# A helical minibinder on the sheet of an RNA recognition motif

A phenylalanine lay exposed on one strand of the target, offering a flat, nonpolar ring to any partner. The target was an RRM (RNA recognition motif) domain-containing protein from Amniota, possibly represented here by a single domain. The binder was a helical miniprotein of 91 residues.

Target sequence: MAVQEPRPNHTIYINNLNEKIKKDELKKSLYAIFSQFGQILDILVSRSLRMRGQAFVIFKEMSSASNALRSMQGFPFYDKPMKTPKYGNCHCRGSSTPRQTRTSSPR

Starting binder: PPEEFTPEEEKEIEEFVKEVARQLKSSIRKALKFNDGDIDEVFEILIEAVYLMAGMQGFSPKAIRKIVRILKPILKKELKKVAKEIKKENQ

Structure prediction before any mutation:
């Protein structure tokens, strides 16, 4: 076992959010769209530190967080597509594509 | 000679801790109501969230452990306080 994947989490990370939206409005709007996946314990938004354009949504159930993470990637939100990267595995460099090293032979 | 963190790193840790504590404290009441006042369950979920938040902000594993060590007693104290307040309101 070379690498162990991060455990599922009750919390999802969201970035690429519209920074013009006030904190309270942003939290209410995130609450409205993410509550479809389950009960939310809290949503953290901050304009200070390194948290601008970012939010963390804390769900009661891990399955809700997993579903939200997959379903909401790229969802249009205040004129910007939100990003819901998996924590610990974010690949933000899309300029290089791996060569197709998958051979036509299986195995 | 400093052995763990530079003064700049310590300031970043302190600022992160203060901001996260402030925001999580403001939501503890709602979290407890959704979990029937289960302090231990909410505590575990919040600490898990702290690990994720610190990781996504680029803190090292060593810094993350310090952040969690500082936040645990802060959050547990607030959870106990708010749980008592909710219990009184339901009487």
């Amino acid at each position: 076992m070379a690498v162990q994947e991060p455990r599922p989490n009750h919390t999802i990370y969201i970035n690429n959010l519209n920074e013009k939206i006030k904190k309270d409005e942003l939290k209410k709007s995130l609450y409205a769209i993410f509550s479809q996946f389950g009960q939310i314990l809290d949503i953290l938004v901050s304009r200070s530190l390194r948290m601008r354009g970012q939010a963390f949504v804390i769900f009661k159930e891990m399955s809700s967080a997993s579903n939200a993470l997959r379903s909401m990637q790229g969802f249009p939100f205040y004129d910007k597509p939100m990003k819901t990267p998996k924590y610990g595995n974010c690949h933000c460099r899309g300029s290089s594509t791996p060569r197709q090293t998958r051979t036509s032979s299986p195995r | 000679p400093p052995e763990e963190f530079t003064p700049e790193e310590e300031k970043e840790i302190e600022e992160f801790v203060k901001e996260v504590a402030r925001q999580l404290k403001s939501s503890i009441r709602k979290a407890l109501k959704f979990n029937d006042g289960d302090i231990d369950e909410v505590f575990e979920i919040l600490i898990e969230a702290v690990y994720l938040m610190a990781g996504m902000q680029g803190f090292s594993p060593k810094a993350i452990r310090k952040i969690v060590r500082i936040l645990k007693p802060i959050l547990k104290k607030e959870l106990k306080k708010v749980a008592k307040e909710i219990k009184k309101e339901n009487q």

All structures and all effects on binding were computed rather than measured.

That phenylalanine was the target's Phe56. In the starting model, the binder's second helix covered it with Leu52, Met53 and Met56, while the first helix ran along the target's Leu41, Asp42 and Leu44. Each mutant was made from the best design so far, the incumbent, and compared with it.

## The rim near the target's Glu61 and His10

The first mutant combined F34K and E41R, and it was predicted to bind better. On the first helix, Phe34 had rested against the target's Ile40 and Leu41. Lys34 kept the Leu41 contact and a backbone hydrogen bond to the target's Lys60, and hydrogen-bonded to the backbone of Ile40. On the second helix, Glu41 had made no lasting contact, whereas Arg41 formed a salt bridge with the target's Glu61 and a hydrogen bond to the Lys60 backbone.

Long, basic side chains plausibly suited this rim, with its acid and accessible backbone groups, though the credit could not be divided between them. Both replacements were carried forward in the new incumbent.

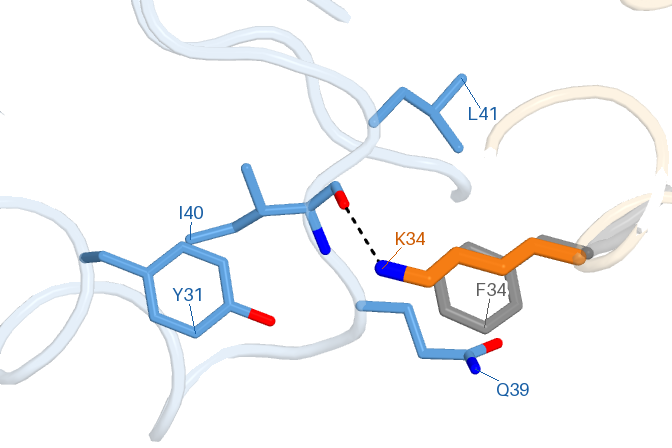
F34K beside the target's Tyr31, Gln39, Ile40 and Leu41, with the old binder laid onto the new pose, the old side chain gray, the new one orange and target residues blue. Only one of the repeated predictions is pictured each time, with dashes for its possible hydrogen bonds; the text follows the consensus of the predictions, so the two can differ.

E48P, on the second helix, left the ranking about the same and was not adopted. Glu48 had lain against the target's Asn9 and hydrogen-bonded to the side chain and backbone of His10. Proline gave these up for a backbone hydrogen bond to Asn9. The pose shifted, bringing the binder's Glu19 onto the target's Leu49 and its Met56 onto Cys90, which may have offset the loss.

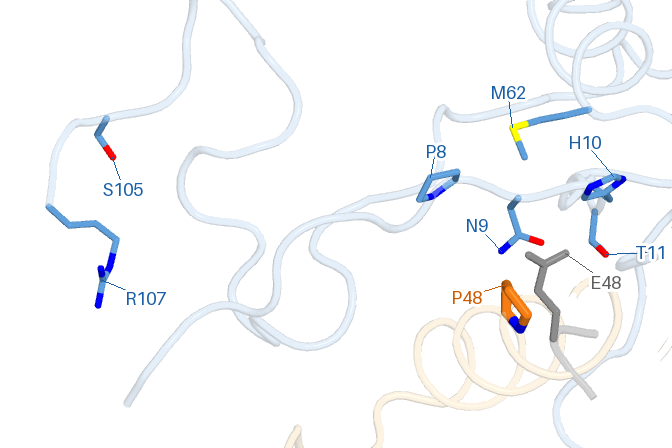
E48P with the target's Pro8, Asn9, His10 and Thr11.

## The sheet face and the target's Arg50 loop

Together, L24A and Q57F were predicted to weaken binding. Leu24, on the first helix, had packed against the target's Leu44, but alanine only grazed Asp42. At the end of the second helix, Phe57 lay against the target's Arg50 and Met51 much as glutamine had, adding a backbone hydrogen bond to Arg50. Losing a leucine-to-leucine contact was a reasonable explanation, although the phenylalanine could also have contributed.

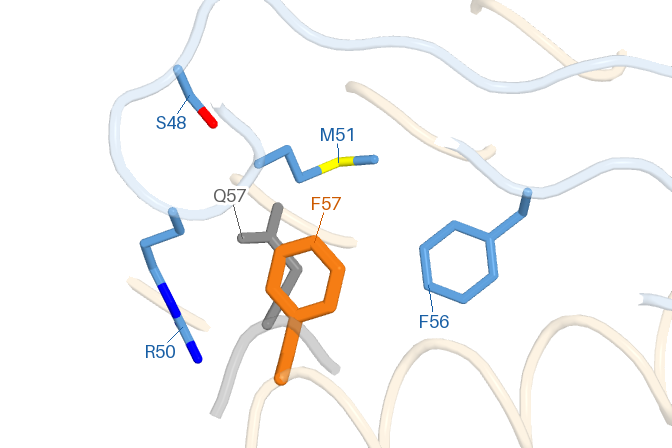
Q57F with the target's Ser48, Arg50, Met51 and Phe56.

The mutant carrying M53W and Q57W ranked lower. Trp53 retained methionine's contacts with the target's Leu44 and Phe56 and also reached Met51, while Trp57 engaged Arg50 and Met51 as Phe57 had. No lost contact accounted for the result. Two bulky rings a helical turn apart may have been hard to accommodate, but neither was tested alone.

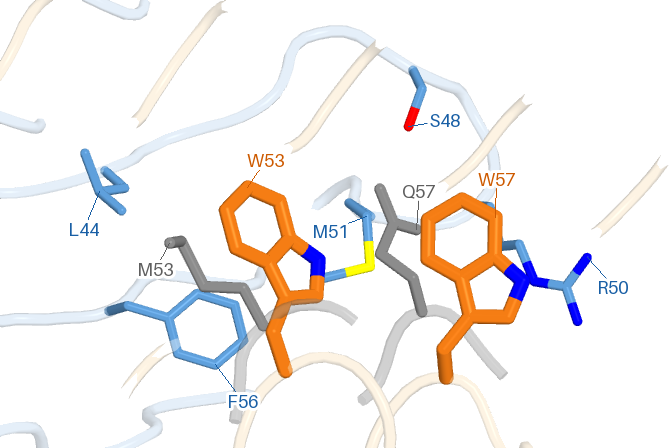
M53W and Q57W with the target's Leu44, Arg50, Met51 and Phe56.

Predicted binding was worse with A49Y and L52F, both in the middle of the second helix. Ala49 had sat against the target's Thr11 and Ile58, whereas tyrosine touched Leu44, Phe56 and Ile58. Phe52 added the target's Tyr13 to leucine's contacts with Thr11, Phe56 and Tyr87.

The pose moved, however, and the first helix lost both the packing of Leu24 on the target's Leu44 and the hydrogen bond from Gln23 to the backbone of Val45. Added bulk under one helix appeared to have displaced the other. The incumbent stayed.

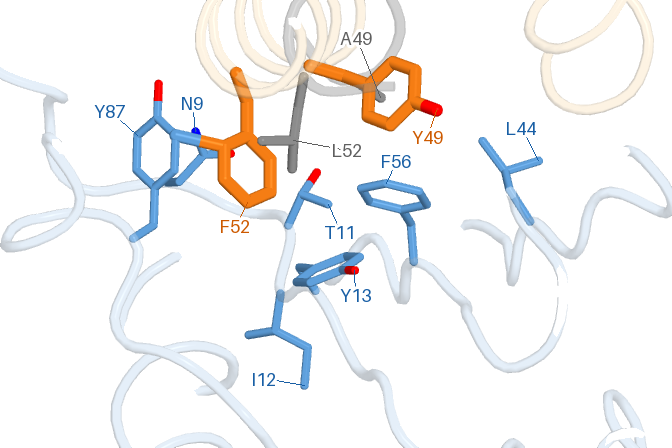
A49Y and L52F with the target's Thr11, Tyr13, Leu44, Phe56 and Tyr87.

P61Y, on the third helix, made no appreciable difference to the ranking. Neither proline nor tyrosine held a steady contact with the target. Elsewhere, the binder's Phe16 met the target's Leu49 and its Met56 met Tyr87, but these gains did not unseat the incumbent.

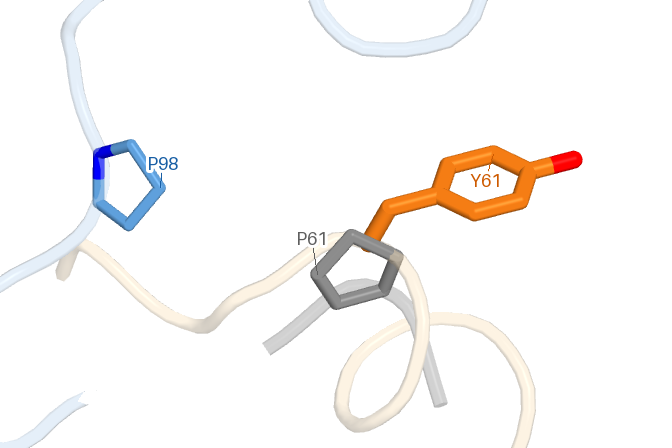
P61Y with the target's Pro98.

With M53L, predicted binding was essentially unchanged. Leucine packed on the target's Leu44 and Phe56 just as methionine had, suggesting that either medium-sized hydrophobic side chain could cover this patch. The incumbent kept Met53.

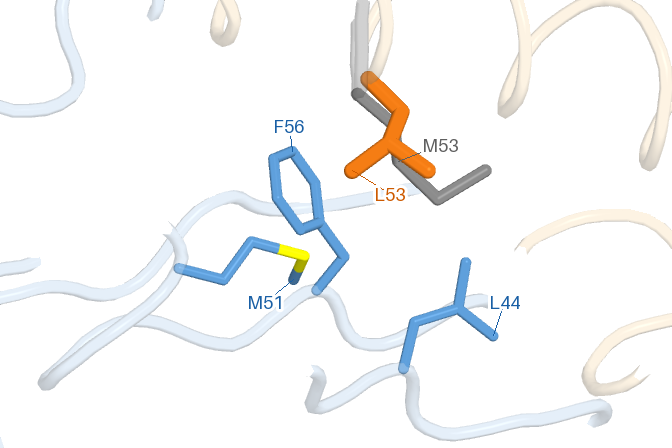
M53L with the target's Leu44, Met51 and Phe56.

E12Q, early in the first helix, ranked level with the incumbent and was set aside. Glu12 had lain against the target's Arg50 and formed a salt bridge with it, while neutral glutamine only brushed it. Ion pairs at the edge of an interface compete with water, which might explain why this one seemed dispensable.

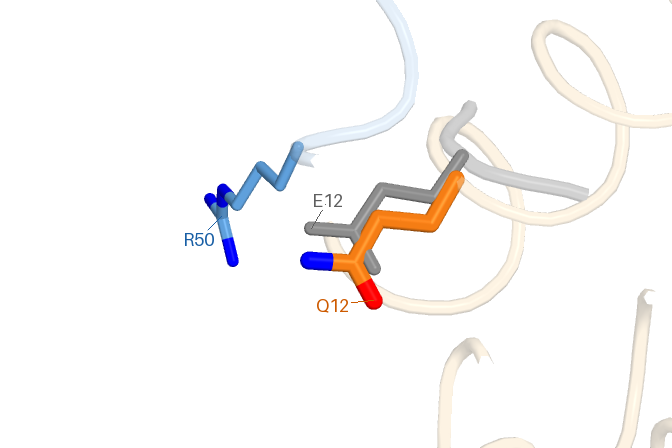
E12Q with the target's Arg50.

## Under the helices, from the target's His10 to Leu44

Pairing I45T with E48R on the second helix was predicted to weaken binding. Ile45 had spanned the target's His10 and Leu41, but the smaller, more polar threonine reached only His10. Arg48 exchanged glutamate's contacts with Asn9 and His10 for a hydrogen bond to the backbone of the target's Pro8.

Since E48P had shed the His10 hydrogen bonds without penalty, their loss alone was an unconvincing explanation. Thinner packing at position 45 or the positive charge at 48 could have been responsible.

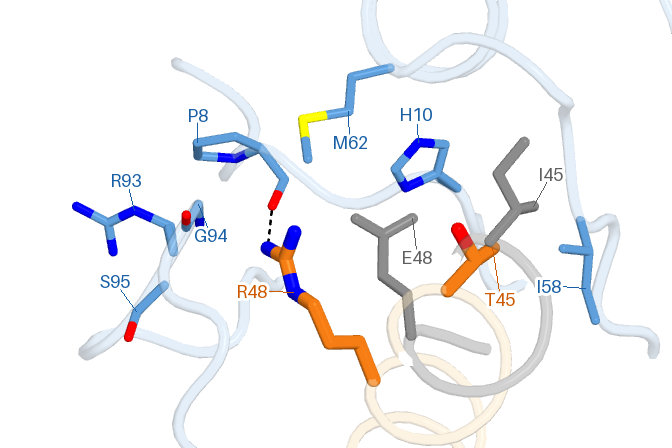
I45T and E48R with the target's Pro8, His10, Ile58 and Met62.

L52F on its own was predicted to strengthen binding. Leucine had touched the target's Thr11, Phe56 and Tyr87, and phenylalanine kept these while extending to Ile12 and Tyr13. A broad ring probably covered this aromatic-rich surface more fully. The binder's Ala49 lost touch with Thr11, while its Phe16 and Glu19 settled against the target's Leu49. This mutant became the incumbent.

The result also clarified the earlier pairing with A49Y. Both mutants had the same parent, so the tyrosine was what had turned a predicted gain into a loss, presumably because position 49 had little room.

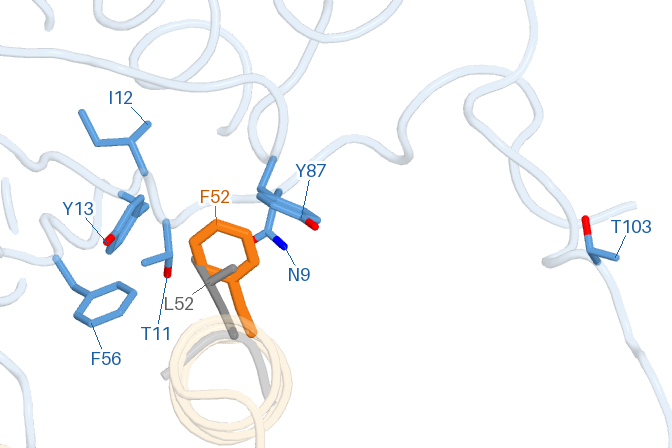
L52F with the target's Thr11, Ile12, Tyr13, Phe56 and Tyr87.

The combination of Q23Y and F52G ranked far lower. On the first helix, Tyr23 kept glutamine's packing on the target's Leu44 but traded the hydrogen bond to the Val45 backbone for contact and a hydrogen bond with Ser46. Gly52, lacking a side chain, scarcely reached the target's Phe56 and Tyr87 and abandoned Thr11, Ile12 and Tyr13. Nearby, the binder's Ala49 slipped from Ile58 toward Thr11, and its Met53 left Leu44.

Removing the central ring was the likeliest cause, and glycine also tends to destabilize helices, although the share due to Tyr23 remained unknown.

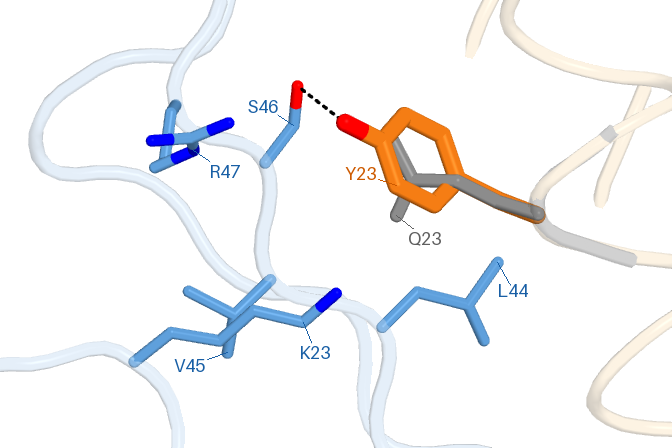
Q23Y with the target's Lys23, Leu44, Val45 and Ser46, the old binder laid onto the new pose.

## Edge strands and outlying positions

G55E, on the second helix, neither raised nor lowered the ranking appreciably. Glycine had made no steady contact, and glutamate only skimmed the target's Arg7. Opposite charges were near each other but formed no salt bridge, and the incumbent stood.

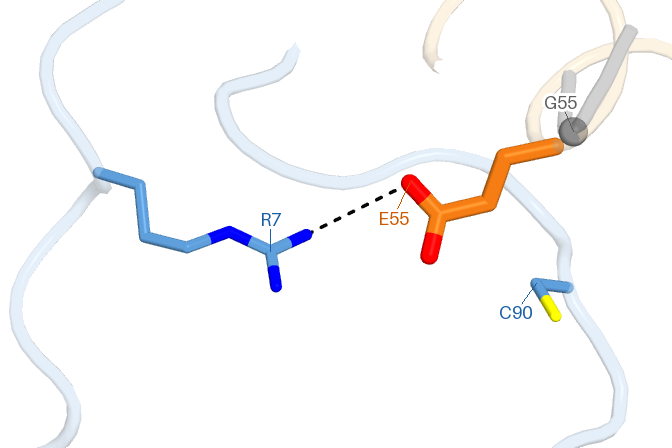
G55E with the target's Arg7 and Cys90.

A mutant with Q23L and N35T, both on the first helix, was predicted to bind about as well as the incumbent. Leu23 stayed on the target's Leu44 but could not make glutamine's hydrogen bond to the Val45 backbone. Thr35 leaned on the target's Lys60 as asparagine had.

The pose shifted, and the binder's Lys30 gained a salt bridge with the target's Asp42 while approaching the like-charged Lys27. Contacts with the target's Leu49 and Tyr31 disappeared. Gains and losses may have cancelled, and neither replacement was kept.

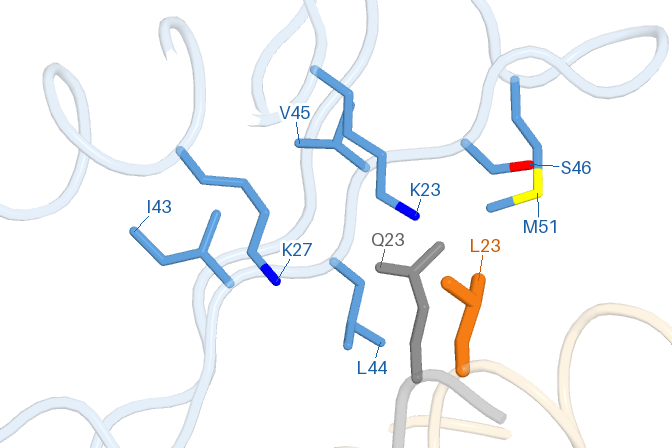
Q23L with the target's Leu44, Val45 and Ser46.

Shortening an acidic side chain with E12D had little effect on predicted binding. Aspartate kept the charge but hardly reached the target's Arg50, so the salt bridge was lost. As with E12Q, that pair seemed to matter little, and Glu12 remained.

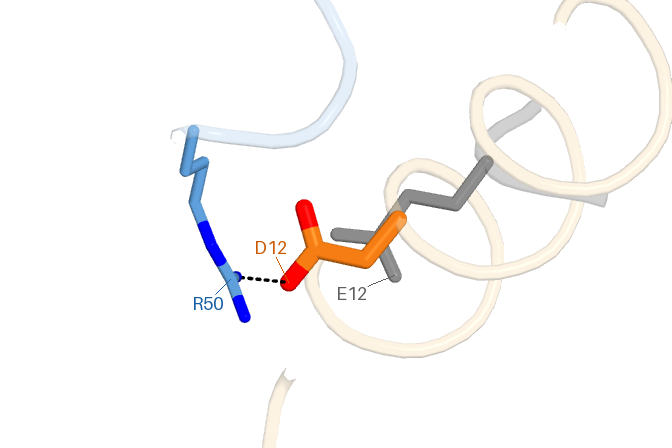
E12D with the target's Arg50.

The ranking held steady with K87R, on the third helix. Both basic side chains lacked a lasting target contact. The binder's Glu19 came away from the target's Leu49 without evident cost, and the replacement was not retained.

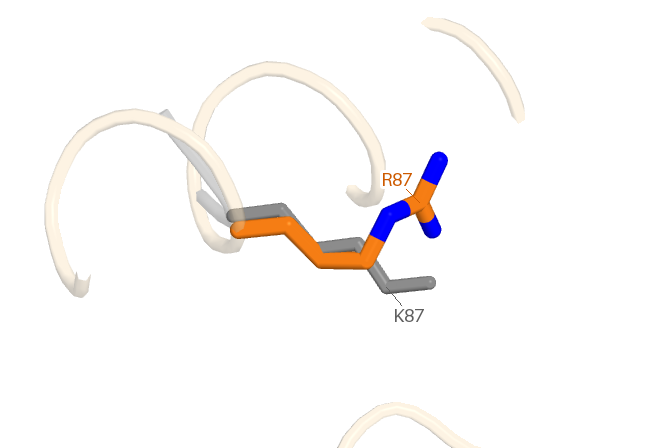
K87R, with no target residue close enough to be drawn.

E8A together with Q23L ranked alongside the incumbent, which stayed in place. Position 8, near the start of the first helix, made no steady contact as either glutamate or alanine. Leu23 again kept the target's Leu44 and lost the bond to Val45, with the same changes around Asp42, Leu49 and Tyr31. The two Q23L mutants suggested that this hydrogen bond was replaceable.

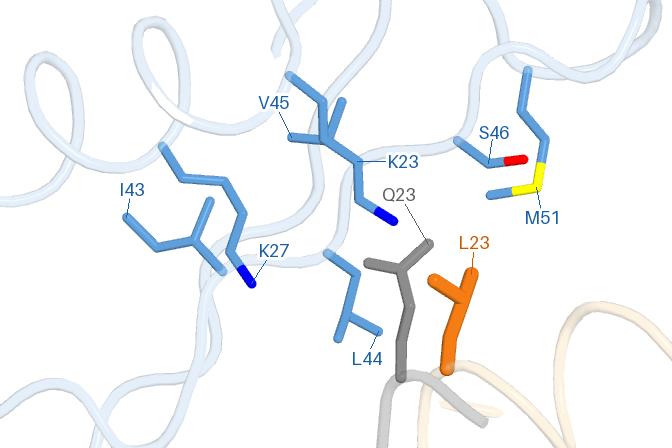
Q23L with the target's Ile43, Leu44, Val45 and Ser46.

R41Y, on the second helix, was predicted to weaken binding and was dropped. Tyrosine preserved the hydrogen bond to the backbone of the target's Lys60 but lost the salt bridge with Glu61. This single replacement pointed to the value of a positive charge there, consistent with the earlier gain when E41R accompanied F34K.

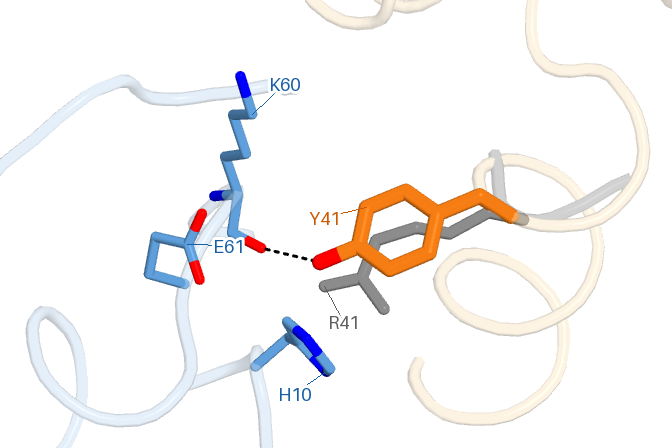
R41Y with the target's His10, Lys60 and Glu61.

## The interface as a whole

The best design carried F34K, E41R and L52F. It ranked far higher than the starting binder, and its interface was modelled with confidence.

Final binder: PPEEFTPEEEKEIEEFVKEVARQLKSSIRKALKKNDGDIDRVFEILIEAVYFMAGMQGFSPKAIRKIVRILKPILKKELKKVAKEIKKENQ

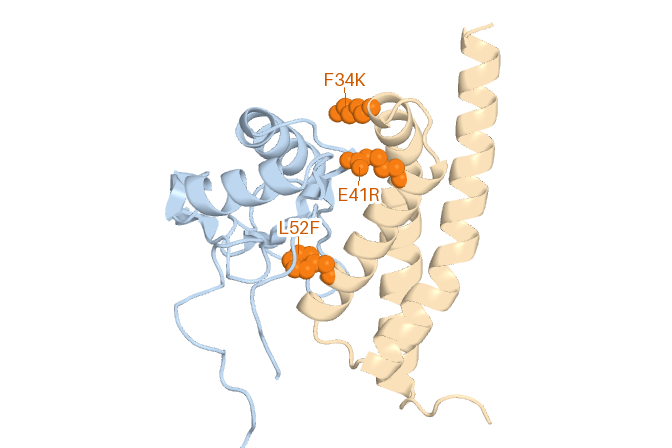
The whole final complex, with the target pale blue, the binder pale orange and the side chains that differ from the start as orange spheres.

The predictions favored an aromatic ring at binder position 52, spread over the target's Thr11, Ile12, Tyr13, Phe56 and Tyr87. Beside it they favored a small residue at 49, facing Ile58, and methionine or leucine at 53, covering Leu44 and Phe56. At the rim they preferred arginine at 41, paired with the target's Glu61. Lysine at 34 accompanied that gain but was never tested alone.

The binder's Leu24 and Ile45 looked worth keeping as hydrophobic contacts with the target's Leu44 and Leu41, although that evidence came from paired replacements. Position 23 accepted glutamine or leucine, and the replacements at 8, 12, 35, 55, 61 and 87 changed little. The predictions argued against tyrosine at 41 or 49 and, less directly, against glycine at 52, arginine at 48 and large rings at 53 or 57.